The target is a cytochrome c domain-containing protein from Nitrosomonadales.

Target sequence: MNAALPAPSPESIAARKLDPEKIKHGAAVYGKNCASCHGPNGEAMTNWREQGADGRYPPPPLDGSAHAWHHSTATLERMIREGSPDGGMPAWNGKLSDQEIGDVIVWIKTLWPDEIYDIWYKEIEGKQK

Starting binder: QDPDYSPEMFALLDRQERAAEALRARIRASGSSRSPEGRRLRRRYRRLIAEFWAQVEEWRRHQ

The two are predicted to dock like this:
């Protein structure tokens, strides 16, 4: 079972100084548009590593247990706008605004354990400058 | 999956994911992340993730 760690405490989230209104808005956008594929808590389906009969991979977890944290904010935004090359993740450009996409990513970042968030912030996001 | 990764990088990712999964399972089984055991396991998890990322960066420098 490839379960993520429990969600960070409210104190941990507050320490990240993410905009609370973006978190709230991002949660709503995620619930409406993303949760049906990625799970209500970004956990994905248990079989997400198994390639489908159509040659596509299922939606991966977004909760820090997989590869989402390997990417800067800017890269995550591009991936959402453009979708995946195999078509398994649809392109969201034109369907969600830039603000909606950004706010979803803010909410997704609240799913990440401190161990993941801290290295992402320092070594990946911080090196974008 | 990220199509830019080489077979060598993919193997590194797979090994790291297995080690991370095992350590997450131990952290969940400890019950509380605030206990001494829970805190020790989470420090190990932080070190595992940091070491993994250092390996990714080292691999990238030698491409």
């Amino acid at each position: 079972m490839n379960a993520a760690l429990p969600a960070p405490s409210p104190e941990s989230i507050a320490a990240r100084k993410l905009d609370p209104e973006k978190i709230k808005h991002g949660a709503a956008v995620y619930g409406k548009n993303c949760a049906s594929c990625h799970g209500p808590n970004g956990e994905a389906m248990t079989n997400w590593r198994e390639q489908g009969a159509d040659g596509r991979y299922p939606p991966p977890p977004l909760d820090g247990s997989a590869h989402a944290w390997h990417h800067s904010t800017a890269t995550l935004e591009r991936m959402i706008r453009e979708g995946s090359p195999d078509g398994g993740m649809p392109a969201w450009n034109g369907k969600l605004s830039d603000q909606e996409i950004g706010d979803v990513i803010v909410w997704i970042k609240t799913l990440w354990p401190d161990e993941i968030y801290d290295i992402w912030y320092k070594e990946i996001e911080g090196k974008q400058k | 999956q990220d199509p830019d990764y080489s077979p060598e990088m993919f193997a590194l990712l797979d090994r790291q994911e297995r080690a991370a999964e095992a350590l997450r399972a131990r952290i969940r089984a400890s019950g509380s992340s605030r206990s001494p055991e829970g805190r020790r396991l989470r420090r190990r998890y932080r070190r595992l993730i940091a070491e993994f990322w250092a390996q990714v960066e080292e691999w990238r420098r030698h491409q």

All structures here were modeled, so every binding effect is a prediction rather than a measurement.

## Step 1: positions 21, 28 and 42

Mutating the binder's Glu21 to Gln, Arg28 to Asn and Arg42 to Asp scored far below the starting design. No reliable pose emerged. Glu21 and Arg42 had formed salt bridges with target Arg49 and Glu115, and Arg28 had hydrogen-bonded to the backbone of target Ala3. Placing Asp near Glu115 may have turned attraction into repulsion.

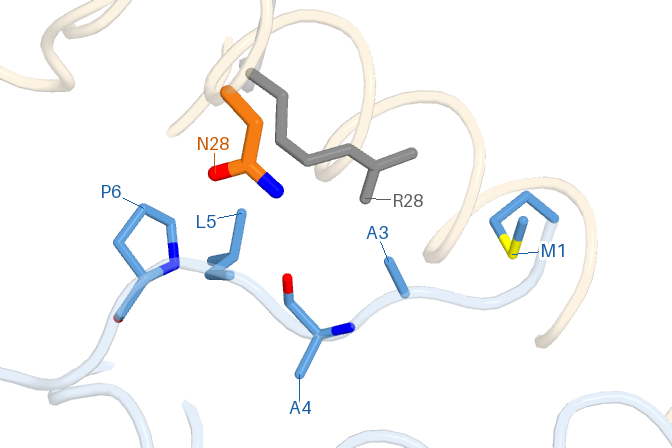
Arg28 to Asn near target Ala3 and Leu5, overlaid on the earlier pose, with the old side chain gray, the new one orange and target residues blue. Here and below, any dashes link polar atoms that lie close in one sampled model; a bond that most other predictions lack is treated as absent in the text.

## Step 2: positions 2 and 24

Asp2 to Ala with Arg24 to Tyr was predicted to be strongly deleterious. Asp2, in the binder's N-terminal loop, had only grazed target His71. Arg24, on the first helix, had hydrogen-bonded to target Ala3's backbone and lain against Ala4, Leu5 and Ser65. That looked like the larger loss, although the variant could not be placed confidently.

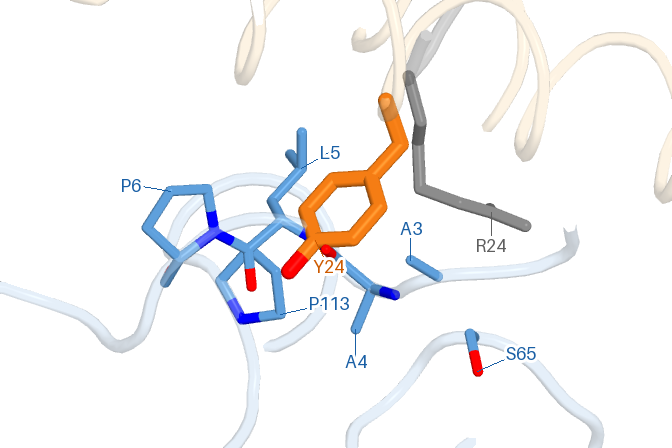
Arg24 to Tyr near target Ala3, Leu5 and Ser65, overlaid on the earlier pose.

## Step 3: positions 10 and 49

Phe10 to Glu with Ile49 to Leu scored above the start and became the working design. Position 10 had no stable contact before or after. On the second helix, Leu49 kept isoleucine's packing against target Trp69, Ile116 and Ile119 and also reached Glu115, though binder Trp53 lost Ile119. Leucine's shape may suit this hydrophobic patch, but it was not tested alone.

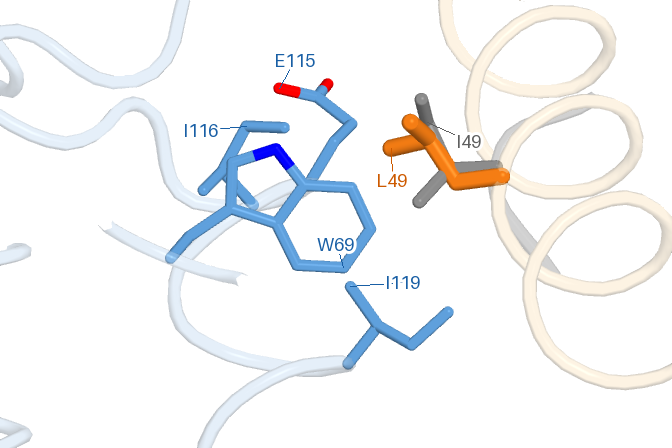
Ile49 to Leu beside target Trp69, Glu115, Ile116 and Ile119.

## Step 4: positions 13, 24 and 52

Leu13 to Met, Arg24 to Gln and Phe52 to Leu were together expected to hurt badly. The pose became uncertain. Leu13 had rested on target His67, Phe52 on Trp69 and His70, and Arg24 on the N-terminal segment, so the damage could have come from any of these sites.

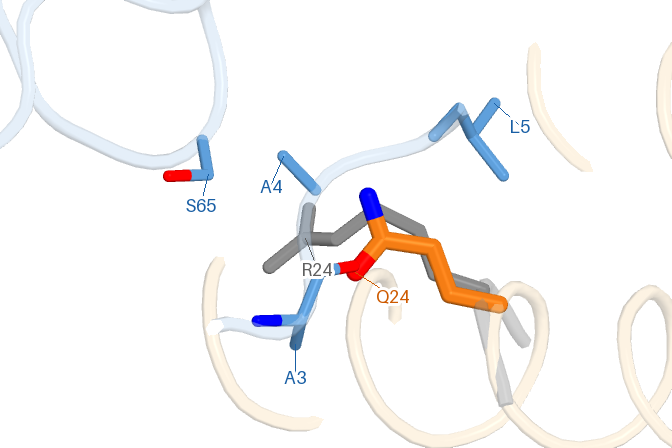
Arg24 to Gln near target Ala3, Ala4 and Leu5, overlaid on the earlier pose.

## Step 5: positions 2 and 24

Asp2 to Phe with Arg24 to Tyr scored far below the working design. Again there was no trustworthy pose. Asp2 had made no lasting contact, so losing arginine's hydrogen bond to target Ala3 may have mattered more in this background.

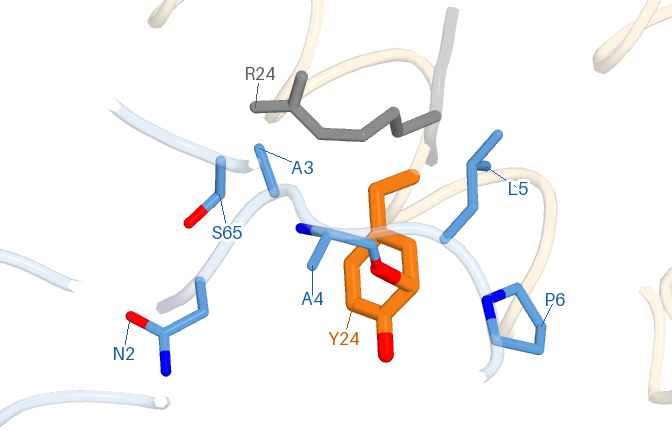
Arg24 to Tyr near target Ala3, Leu5 and Pro6.

## Step 6: positions 21, 42 and 52

A large predicted loss followed Glu21 to Leu, Arg42 to Met and Phe52 to Leu. The model found no convincing arrangement. Nonpolar side chains could not replace the salt bridges to target Arg49 and Glu115, and the ring against Trp69 and His70 was gone too.

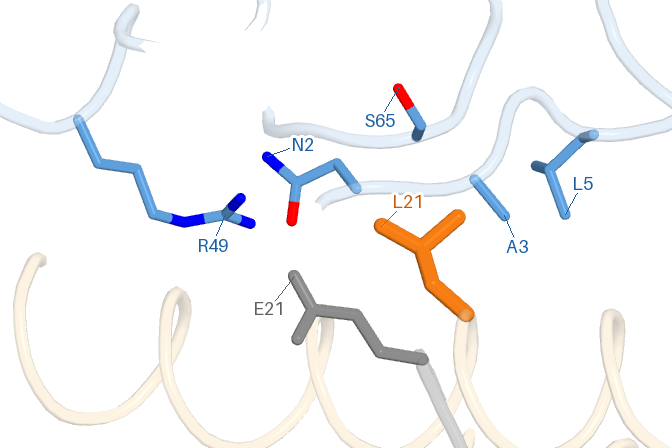
Glu21 to Leu near target Leu5, Arg49 and Ser65.

## Step 7: positions 2, 28 and 52

Asp2 to Phe, Arg28 to Val and Phe52 to Glu were predicted to be beneficial, and all were carried forward. Phe2 gave a previously idle position packing against target Met79, Gly83, Ser84 and Met89. Val28 traded the Ala3 hydrogen bond for contact with target Leu5. Glu52 still lay against Trp69 and His70 and added a hydrogen bond to His70, as did binder Tyr5.

An aromatic ring was evidently dispensable at 52. Phe2 had also been present in step 5, so its company seemed to matter.

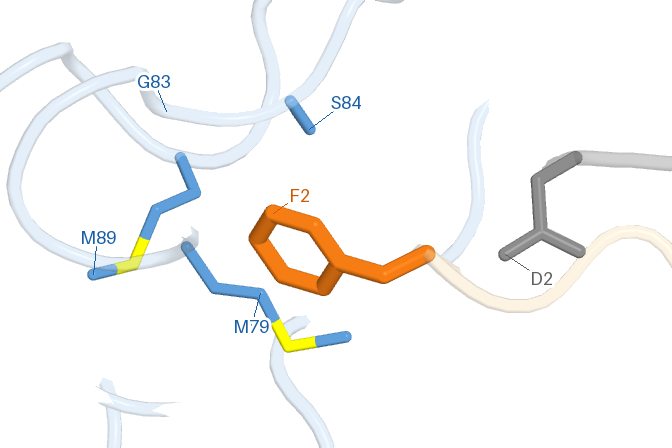
Asp2 to Phe beside target Met79, Gly83, Ser84 and Met89, with the old binder overlaid on the new pose.

## Step 8: positions 4, 14 and 17

Asp4 to Met, Asp14 to Ala and Glu17 to Gln were expected to help, giving a new working design. Gln17 replaced a salt bridge to target Arg49 with a hydrogen bond, kept its bond to His67 and lost contact with Trp48. Ala14 just brushed Arg49, Met4 made no consistent contact, and binder Pro3 gained target Met79. The contacts did not clearly explain the gain, though shedding acidic groups may have contributed.

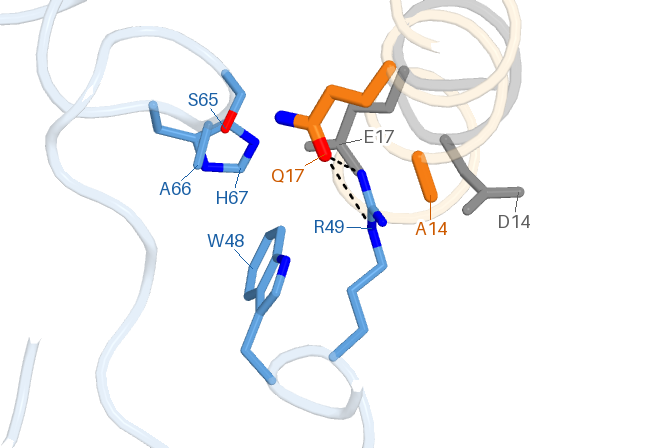
Glu17 to Gln and Asp14 to Ala near target Trp48, Arg49 and His67.

## Step 9: positions 10, 24 and 50

The variant with Glu10 to Leu, Arg24 to Tyr and Ala50 to Ser scored below the working design. Leu10 reached target Tyr57, while position 50 still only skimmed Ile119. Tyr24 lay against target Leu5, Pro6 and Pro113 but lacked arginine's backbone hydrogen bond, and binder Ile27 and Val28 lost Leu5. The new packing perhaps failed to cover those losses.

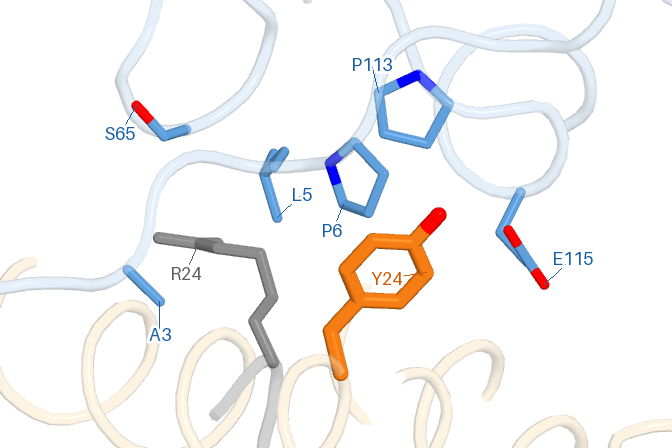
Arg24 to Tyr among target Leu5, Pro6 and Pro113.

## Step 10: positions 21, 45 and 52

Glu21 to Ala, Tyr45 to Arg and Glu52 to Asp were predicted to be highly deleterious. No dependable pose remained. The mutations removed the salt bridge to target Arg49 and the ring against Leu5 and Glu115, and the shorter Asp52 may have struggled to reach His70.

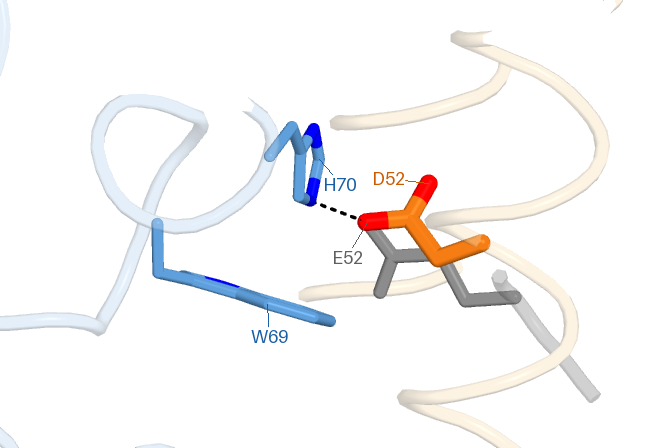
Glu52 to Asp beside target Trp69 and His70.

## Step 11: positions 24 and 25

Arg24 to Tyr with Ala25 to Arg scored above the working design and replaced it. Tyr24 packed against target Pro6 and Pro113 and hydrogen-bonded to Pro6's backbone. Where alanine had hardly reached Ala3, Arg25 bonded to the backbone of target Ala3 and Ala4. Binder Met4 and Glu10 engaged target Tyr57 and His67, respectively, while several contacts with Leu5 disappeared.

Tyr24 had appeared in three poorer variants, all without Arg25. The neighboring arginine plausibly took over the backbone bonding, freeing tyrosine to settle against the prolines.

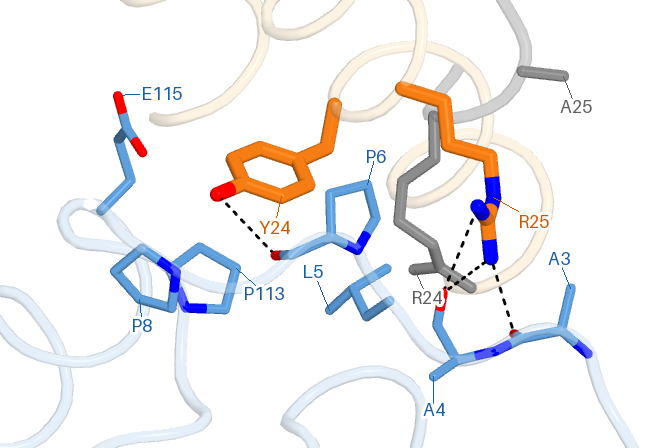
Arg24 to Tyr and Ala25 to Arg near target Ala3, Ala4, Pro6 and Pro113.

## Step 12: positions 2, 42 and 49

Phe2 to Leu, Arg42 to Lys and Leu49 to Gln were expected to hurt severely. The binder could not be positioned with confidence. Lysine preserved the charge that had paired with target Glu115, but Leu2 offered less surface to Met79 and Pro85, and Gln49 put a polar group by Ile116. Any of these could have contributed.

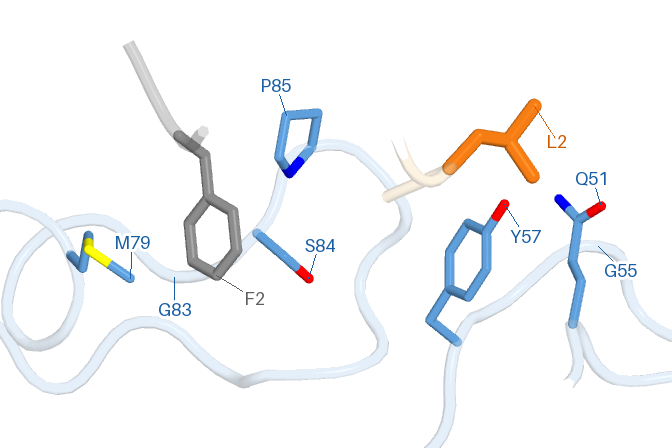
Phe2 to Leu near target Met79, Gly83 and Pro85, overlaid on the earlier pose.

## Step 13: positions 13 and 42

Leu13 to Asp with Arg42 to Leu scored far below the working design. With no credible pose, the likely causes were a charge where leucine had covered target His67 and His70, the missing salt bridge to Glu115, or both.

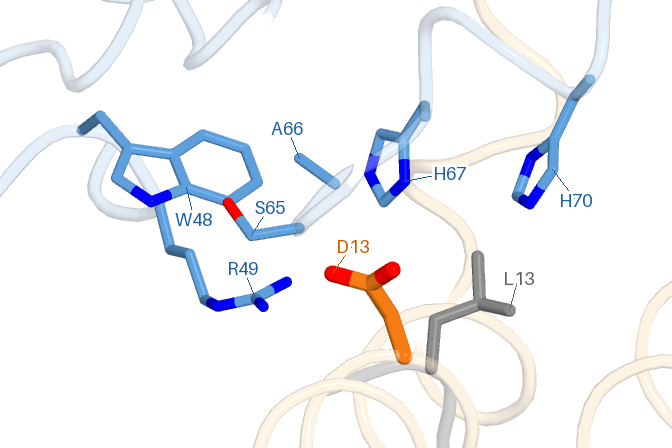
Leu13 to Asp near target His67 and His70, overlaid on the earlier pose.

## Step 14: positions 13, 49 and 52

Leu13 to Asn, Leu49 to His and Glu52 to His were predicted to be markedly deleterious. The binder shifted. Asn13 retained target His67 but lost His70, and binder Tyr5 lost packing against both. His49 touched target Trp69 and Ile116, and His52 still hydrogen-bonded to His70, which suggests that this bond could not offset poorer packing elsewhere.

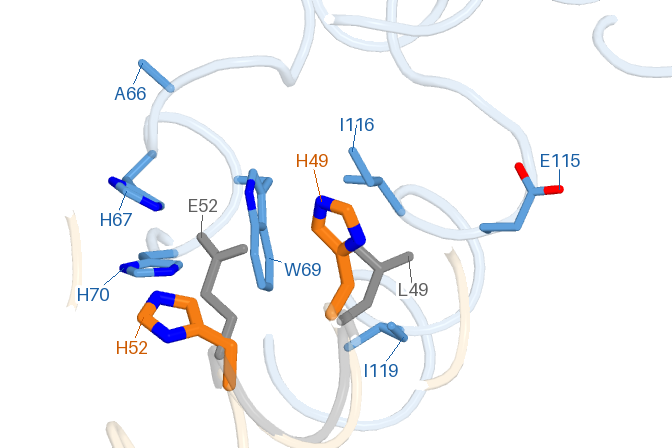
Leu49 to His and Glu52 to His near target Trp69, His70 and Ile116.

## Step 15: positions 24 and 25

Tyr24 to Trp with Arg25 to Leu was expected to hurt. Trp24 kept target Pro6 and Pro113 and added Leu5, but lost the hydrogen bond to Pro6. Leu25 made no lasting contact, giving up the bonds to Ala3 and Ala4. Extra hydrophobic bulk seemed a poor substitute for backbone hydrogen bonds.

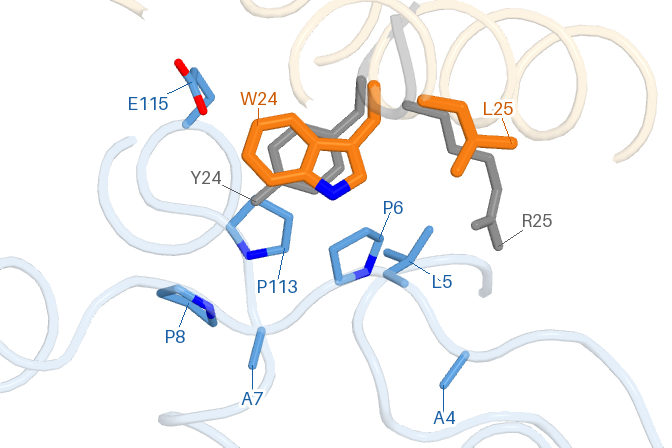
Tyr24 to Trp and Arg25 to Leu near target Ala4, Leu5, Pro6 and Pro113.

## Step 16: positions 3 and 42

Pro3 to Phe with Arg42 to Gln was predicted to be neutral and was not kept. Phe3 exchanged target His71 and Met79 for Gly83, Ser84, Pro85 and Met89, while binder Phe2 lost Ser84. Gln42 hydrogen-bonded to target Glu115, so the salt bridge was not essential in this combination.

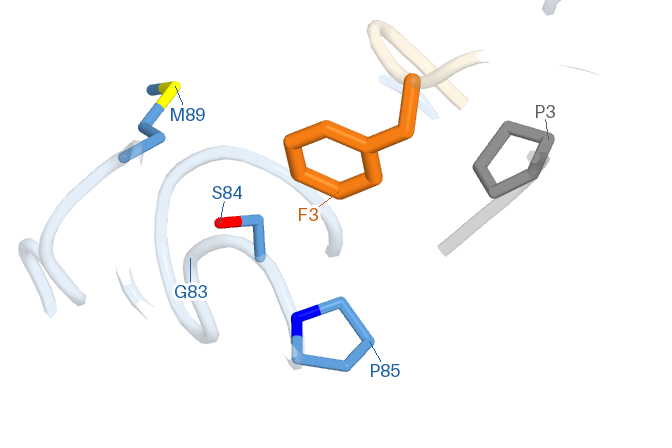
Pro3 to Phe beside target Gly83, Ser84, Pro85 and Met89, with the old binder overlaid on the new pose.

## The final design and what the target wants

The best design came from step 11 and also carried the mutations of steps 3, 7 and 8. It scored far above the start, with a confidently predicted interface.

Final binder: QFPMYSPEMEALLARQQRAAEALYRRIVASGSSRSPEGRRLRRRYRRLLAEEWAQVEEWRRHQ

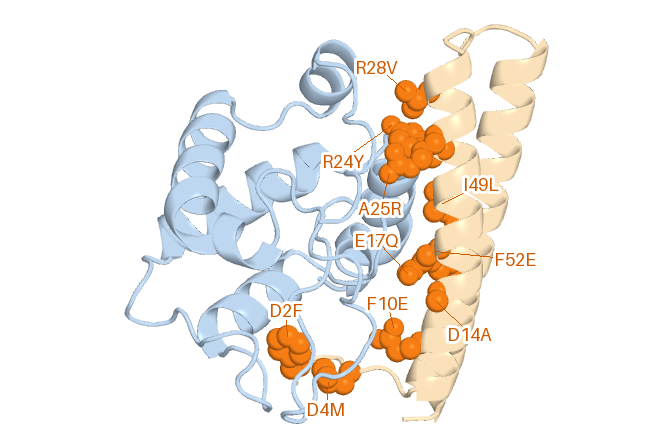
The final complex, with the target pale blue, the binder pale orange and side chains that differ from the start as orange spheres.

The predictions favored hydrophobic cover from binder Phe2 on target Met79 and the Gly83 to Pro85 loop, Leu13 on His67 and His70, Leu49 on Ile116, and the never-mutated Trp53 on Trp69 and Ile124. Around these, they favored hydrogen-bonding side chains: binder Gln17 for target Arg49 and His67, Tyr5 and Glu52 for His70, and Arg42 for Glu115, where Gln was tolerated alongside Phe3. The target's N-terminal segment was best served by Tyr24 with Arg25, which combined proline packing with backbone hydrogen bonds.

They disfavored replacing Arg24 without an arginine at 25, polar residues at 13 or 49, acidic or nonpolar residues at 42, and the loss of Glu21. Because every step combined mutations, these preferences are inferences, best applied with the neighboring residues in mind.